The starting design was a 126-residue nanobody modelled against the thioredoxin domain of human endoplasmic reticulum resident protein 27, with all three CDRs and part of the framework gathered around a target helix. The structures and changes in binding described here were computed, and none was measured.

Target: EPTWLTDVPAAMEFIAATEVAVIGFFQDLEIPAVPILHSMVQKFPGVSFGISTDSEVLTHYNITGNTICLFRLVDNEQLNLEDEDIESIDATKLSRFIEINSLHMVTEYNPVTV

Starting nanobody: EVQLVESGGGLVQPGGSLRLSCAASGRTSDINFLAWYRQAPGKGRELVAGITSRDNTAYADSVKGRFTISRDNAKNTLYLQMNSLRPEDTAVYYCAAISRSSRSGRRSGDDAYDYWGQGTLVTVSS

In silico complex, binder last:
């Protein structure tokens, strides 16, 4: 089950504690993206999953709609699924988003540039 | 290993100020997040303030506007400036650190921290 992030310090702590964090920032919980996010928890045991509806948390991260964000510790990158992507989300799309954007740790050992 | 040592606690009147320090030693280059926690008598630990390696800061609502977290990378020292102190700020204050060097897995709350100091007592009393 995703961790509830109820204030900004808790959210910052959560993101800092893991190589990859995936957080659902939602205006309300009556949307398909919520159960889809829950379904990812067991599929990606190395990823930390969070959820927040707290208005100060959403404001801190510049969230204006329902959004799923991936945070990567190694390059401090934030990648968002929002708008049309959230409205049409399914388990395959979210799984692929997480898989592709978690590759930075592995790609750093791929010496294409060396 | 990282070692964290807090100092600067003491007795202060309501409305007063204190500055806490946390000296870090050892393998500090991997520290990703630094925080102050506090524990009042008979209560659990609570996160007071945190600072990232990029100097982004956040504060618990109870201290926002009164406390300032900062750090000096040259001295490997974390600070907490506490102003307008209230009796409810009375607690043991702990410095804590999250390191990048970790196993895979999920960690949250105070379980997320790899290193803790021994604490410094702050008493706010008239």
């Amino acid at each position: 089950e995703p961790t509830w992030l109820t204030d900004v310090p808790a959210a910052m702590e959560f993101i800092a504690a893991t190589e990859v964090a995936v957080i659902g920032f939602f205006q309300d919980l009556e949307i398909p993206a919520v159960p889809i996010l829950h379904s990812m928890v067991q599929k990606f045991p190395g990823v930390s999953f969070g959820i927040s509806t707290d208005s100060e948390v959403l404001t801190h991260y510049n969230i204006t709609g329902n959004t799923i964000c991936l945070f990567r510790l190694v390059d401090n990158e934030q990648l968002n699924l929002e708008d049309e992507d959230i409205e049409s989300i399914d388990a395959t799309k979210l799984s692929r988003f997480i898989e592709i954007n978690s590759l930075h740790m592995v790609t750093e050992y791929n010496p294409v540039t060396v | 290993e990282v070692q964290l040592v807090e100092s600067g606690g003491g007795l202060v009147q309501p409305g007063g100020s204190l500055r806490l320090s946390c000296a870090a030693s050892g393998r500090t280059s991997d520290i990703n997040f630094l925080a102050w926690y506090r524990q009042a008598p008979g209560k659990g630990r609570e996160l007071v303030a945190g600072i990232t390696s990029r100097d982004n800061t956040a504060y618990a609502d109870s201290v926002k506007g009164r406390f300032t977290i900062s750090r000096d990378n040259a001295k490997n020292t974390l600070y907490l400036q506490m102003n307008s102190l209230r009796p409810e700020d009375t607690a043991v204050y702990y410095c804590a650190a999250i390191s990048r060097s970790s196993r895979s897995g999920r960690r949250s709350g105070d379980d997320a921290y790899d290193y803790w100091g021994q604490g410094t007592l702050v008493t706010v009393s008239s």

Residues are numbered sequentially along each chain, not by an antibody scheme. The binder's Phe33, Leu47, Ala58 and Ile98 covered the target helix between Val8 and Ala17, while its Tyr37 and Tyr113 hydrogen-bonded to target Glu13. In CDR3, Arg106 bonded to the backbone of target Val41, Phe44 and Val47, and framework Lys64 formed a salt bridge with target Glu56.

Predicted binding deteriorated sharply after Gly109→Asn in CDR3. The glycine had only grazed target Glu13, and the mutant could not be placed with confidence, leaving no contacts to explain the loss. The starting design remained the incumbent, the best so far.

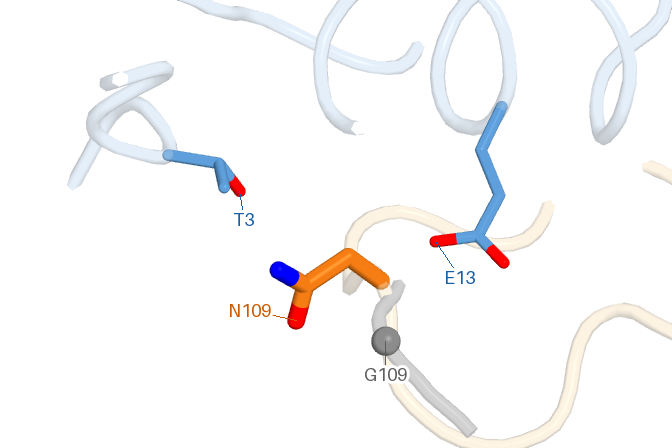
Gly109→Asn beside target Thr3 and Glu13, with the old side chain gray, the new one orange and target residues blue. Here and below, any dashes link polar atoms that lie close in one sampled model; the text follows the consensus of the predictions, so the two can differ.

For Gly105→Met in CDR3, computed affinity declined from the incumbent's. Glycine had lightly touched target Thr18, Pro45 and Ser48, whereas methionine rested on Ala17. Binder Ser104 gained hydrogen bonds, but Arg106 lost those to target Val41 and Phe44, suggesting an unfavorable rearrangement of the loop.

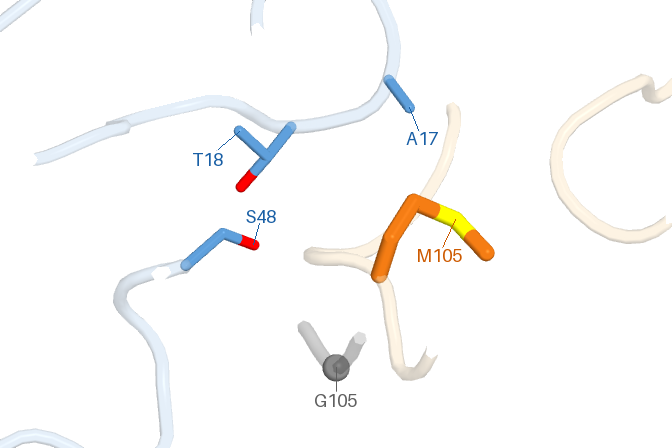
Gly105→Met with target Ala17, Thr18 and Ser48, the old binder laid onto the new pose.

If Gly105→Asn were made instead, binding was expected to stay much the same. Asparagine bonded to the backbone of target Pro45 and Val47, but binder Arg106 again lost its bonds to Val41 and Phe44. The gains may have offset the losses, and the edit was not kept.

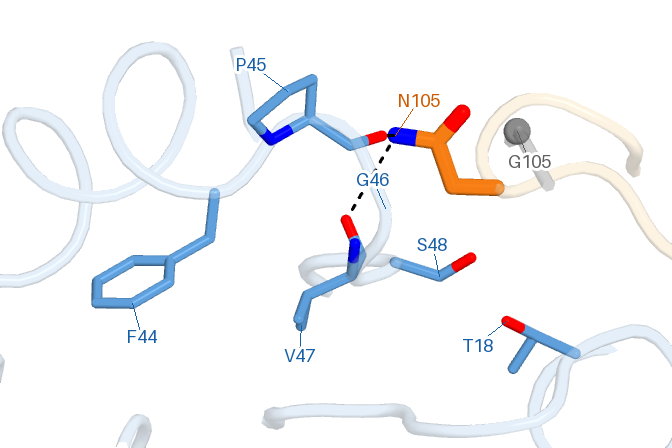
Gly105→Asn with target Thr18 and the stretch from Phe44 to Ser48.

With Asp110→Glu in CDR3, the complex was predicted to form more readily, and this mutant became the incumbent. Neither acid made steady contact with the target, and binder Arg106 merely slipped off target Ser48, so the contacts did not explain the gain.

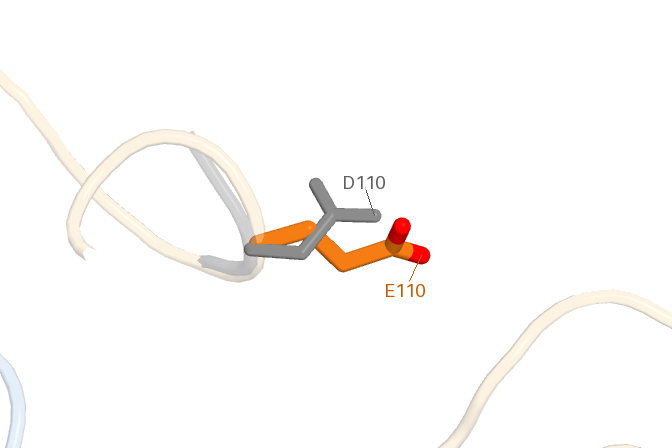
Asp110→Glu, with no target residue close enough to be drawn.

In silico, the affinity of the CDR3 mutant Arg103→Tyr fell slightly below the incumbent's. Arginine had lain against target Ala17, but tyrosine found no lasting partner, perhaps because its rigid ring fitted poorly there. Binder Asn32 also lost its bond to the backbone of target Ala16.

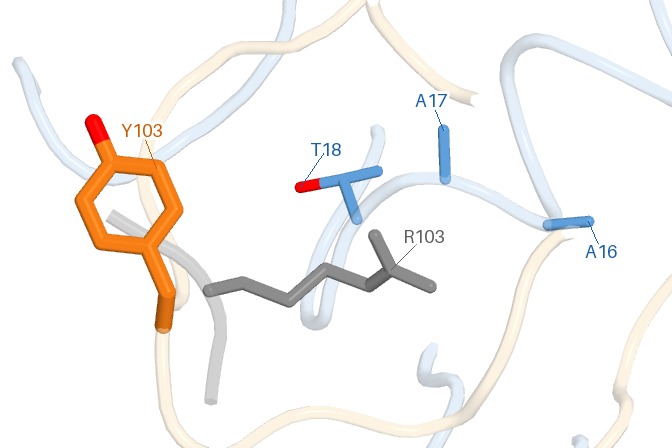
Arg103→Tyr with target Ala16, Ala17 and Thr18.

Modelled binding remained comparable after Gly109→Arg. In the incumbent, the glycine backbone bonded to target Glu13, whereas arginine formed salt bridges with target Asp7 and Glu13. The pose shifted, however, and binder Arg106 let go of target Val41, Phe44 and Pro45, possibly cancelling the benefit. Glycine was retained.

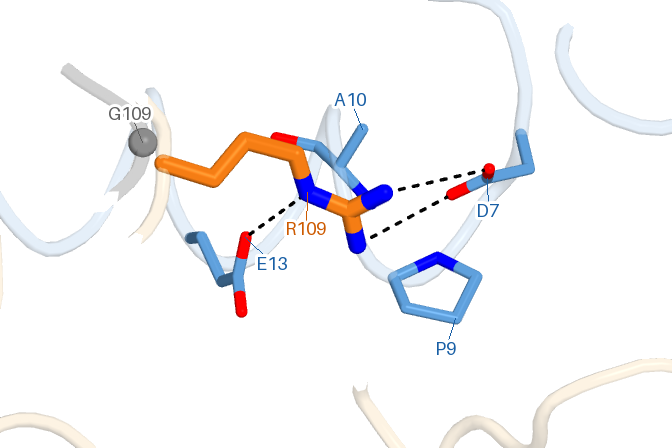
Gly109→Arg with target Asp7, Pro9, Ala10 and Glu13.

For Asn56→Asp in CDR2, computed affinity improved on the incumbent's. Asparagine had scarcely reached target Met12, while aspartate packed against it and hydrogen-bonded to target His60. The two side chains are similar in size, so the carboxylate was probably the better partner for histidine. The edit was carried forward alongside Glu110.

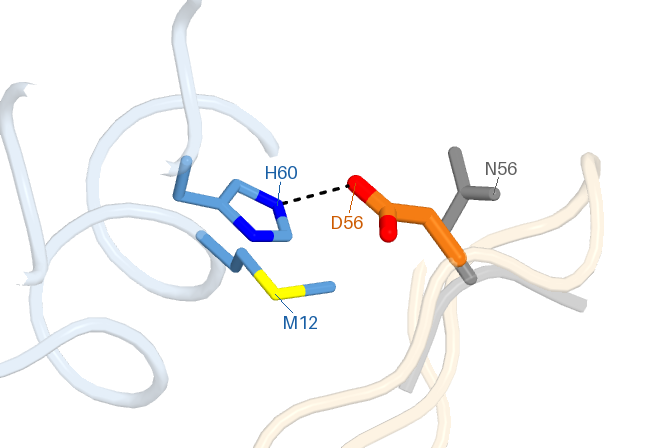
Asn56→Asp with target Met12 and His60.

Were Gly109→His made, binding was predicted to be essentially unaffected. Histidine preserved the backbone bond to target Glu13, which requires no side chain, and its ring added no contact of its own. The incumbent stood.

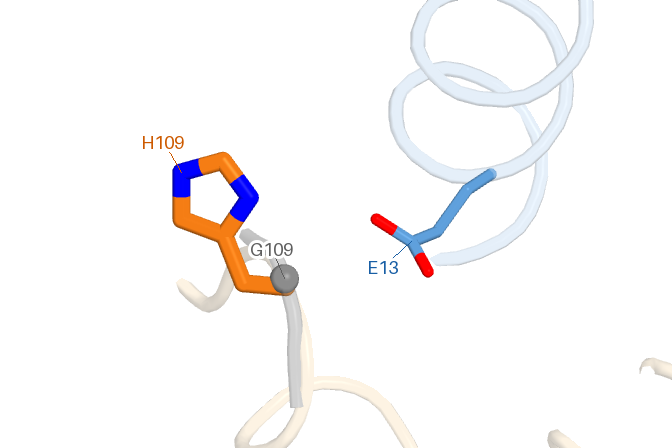
Gly109→His with target Glu13.

With Ser102→Ile in CDR3, the complex was expected to form about as readily as before. Isoleucine packed against target Glu19, which serine had only brushed, and binder Arg100 gained bonds to the target backbone. Binder Gly109 lost its bond to target Glu13, however, and this apparently even trade was not adopted.

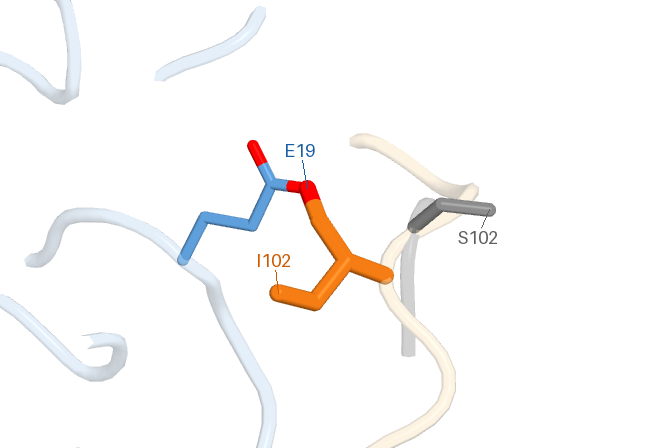
Ser102→Ile with target Glu19.

The calculated affinity of the Asp56→Gln mutant declined relative to the incumbent. Glutamine gave up the bond to target His60 and most of the contact with Met12. As with the original asparagine, a neutral amide seemed a poor substitute for the carboxylate.

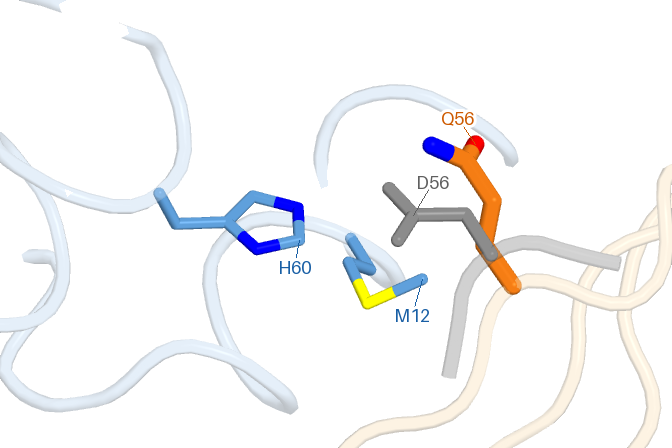
Asp56→Gln with target Met12 and His60.

Predicted binding remained comparable after Arg106→Val. Valine could not reproduce arginine's bonds to the backbone of target Val41, Phe44 and Val47 and touched only Ser48, while binder Ser108 settled against target Phe14. Arginine was kept, but its bonds appeared dispensable, so their loss alone probably did not account for earlier outcomes.

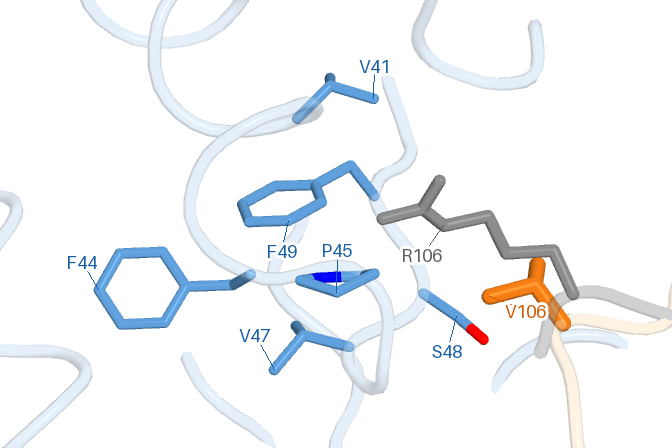
Arg106→Val with target Val41, Phe44, Pro45, Val47, Ser48 and Phe49.

For Gly109→Arg, now tried with Asp56 present, computed affinity showed no real departure from the incumbent's. Salt bridges to target Asp7 and Glu13 again replaced glycine's backbone bond, and binder Arg106 again lost contacts. Pairing these charges brought no evident net benefit, and the edit was dropped.

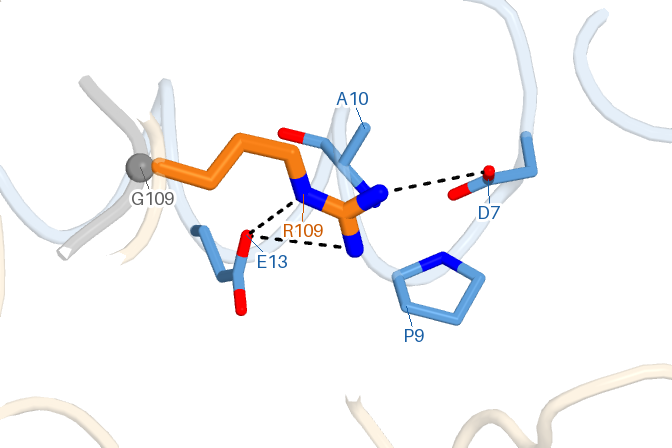
Gly109→Arg with target Asp7, Pro9, Ala10 and Glu13.

If Phe33→Tyr were made in CDR1, binding was predicted to be compromised. Both rings covered target Met12, Glu13 and Ala16, so the contacts gave no clear cause. The added hydroxyl may have been costly to bury without a hydrogen-bonding partner.

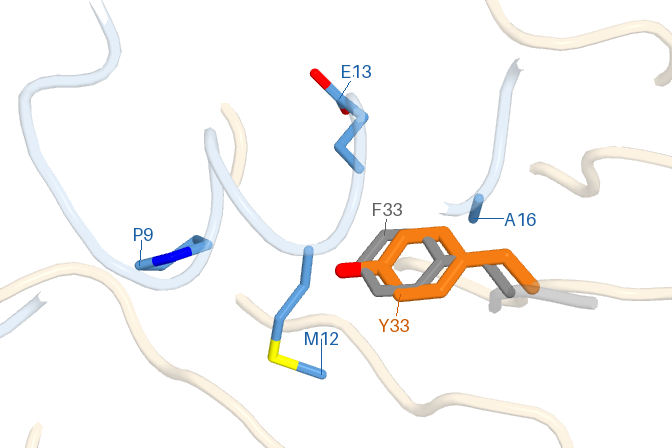
Phe33→Tyr with target Pro9, Met12, Glu13 and Ala16.

With Ala58→Asn in CDR2, the complex was expected to form far less readily. Alanine's methyl group had nestled against target Val8, Pro9 and Met12, but the mutant yielded no reliable binding geometry. A larger, polar side chain plausibly did not fit this nonpolar patch.

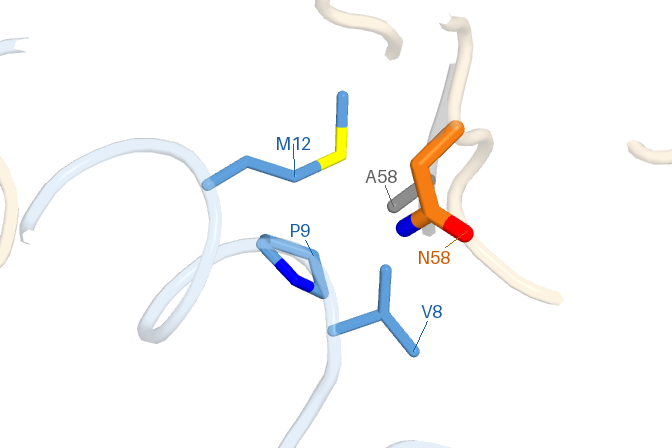
Ala58→Asn with target Val8, Pro9 and Met12.

In silico, the Arg103→Leu mutant's affinity improved over the incumbent's, and the edit was kept. Arginine by then only skimmed target Ala17, whereas leucine lay along Ala17, Thr18 and Glu19. A compact aliphatic group seemed to suit the end of the helix better than either arginine or tyrosine.

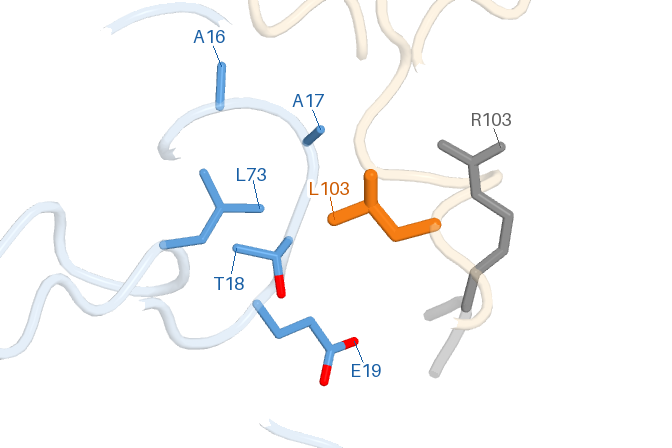
Arg103→Leu with target Ala16, Ala17, Thr18, Glu19 and Leu73.

Modelled binding deteriorated greatly after Ile98→Leu in CDR3. Both isomers contacted target Ala16 and Ala17, but binder Leu47 came away from target Glu13, and binder Arg106 lost bonds while Arg100 gained a salt bridge. Moving the side-chain branch may have altered how the nanobody sat, although the contacts did not explain so large a loss.

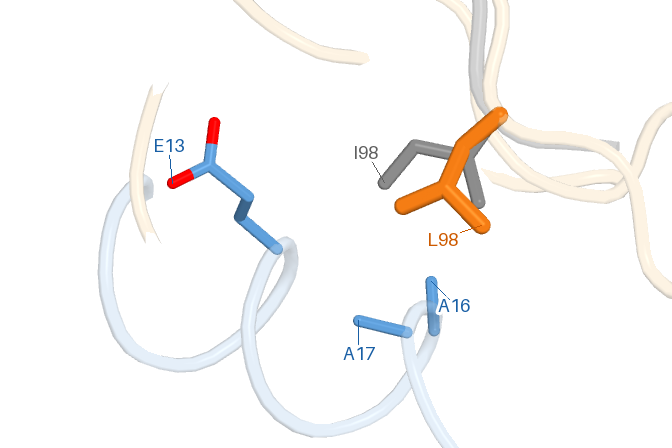
Ile98→Leu with target Glu13, Ala16 and Ala17.

The best design overall combined Asn56→Asp, Arg103→Leu and Asp110→Glu. It was predicted to bind far better than the starting nanobody, with moderate confidence in the modelled interface.

Final nanobody: EVQLVESGGGLVQPGGSLRLSCAASGRTSDINFLAWYRQAPGKGRELVAGITSRDDTAYADSVKGRFTISRDNAKNTLYLQMNSLRPEDTAVYYCAAISRSSLSGRRSGEDAYDYWGQGTLVTVSS

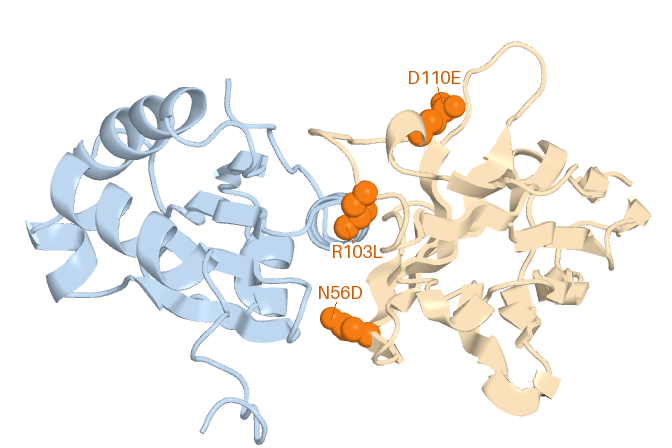
The final complex, with the target pale blue, the binder pale orange and side chains that differ from the start as orange spheres.

Taken together, the predictions favored close nonpolar packing along the target helix, supplied by the binder's Phe33, small Ala58, β-branched Ile98 and aliphatic Leu103. Around this core they favored aspartate at binder position 56, facing target His60, and glutamate at 110, for reasons the contacts left open. The bonds from binder Tyr37 and Tyr113 to target Glu13, and from binder Lys64 to target Glu56, persisted but were never tested by an edit.

The binder substitutions to avoid, on these predictions, were above all asparagine at 58 or 109 and leucine at 98, followed by tyrosine at 33, glutamine at 56, methionine at 105 and, mildly, tyrosine at 103. Extra polar contacts from positions 105 and 109 brought no net gain, and position 106 tolerated valine. The target thus appeared to reward an exact fit against its helix more than additional hydrogen bonds or salt bridges from CDR3.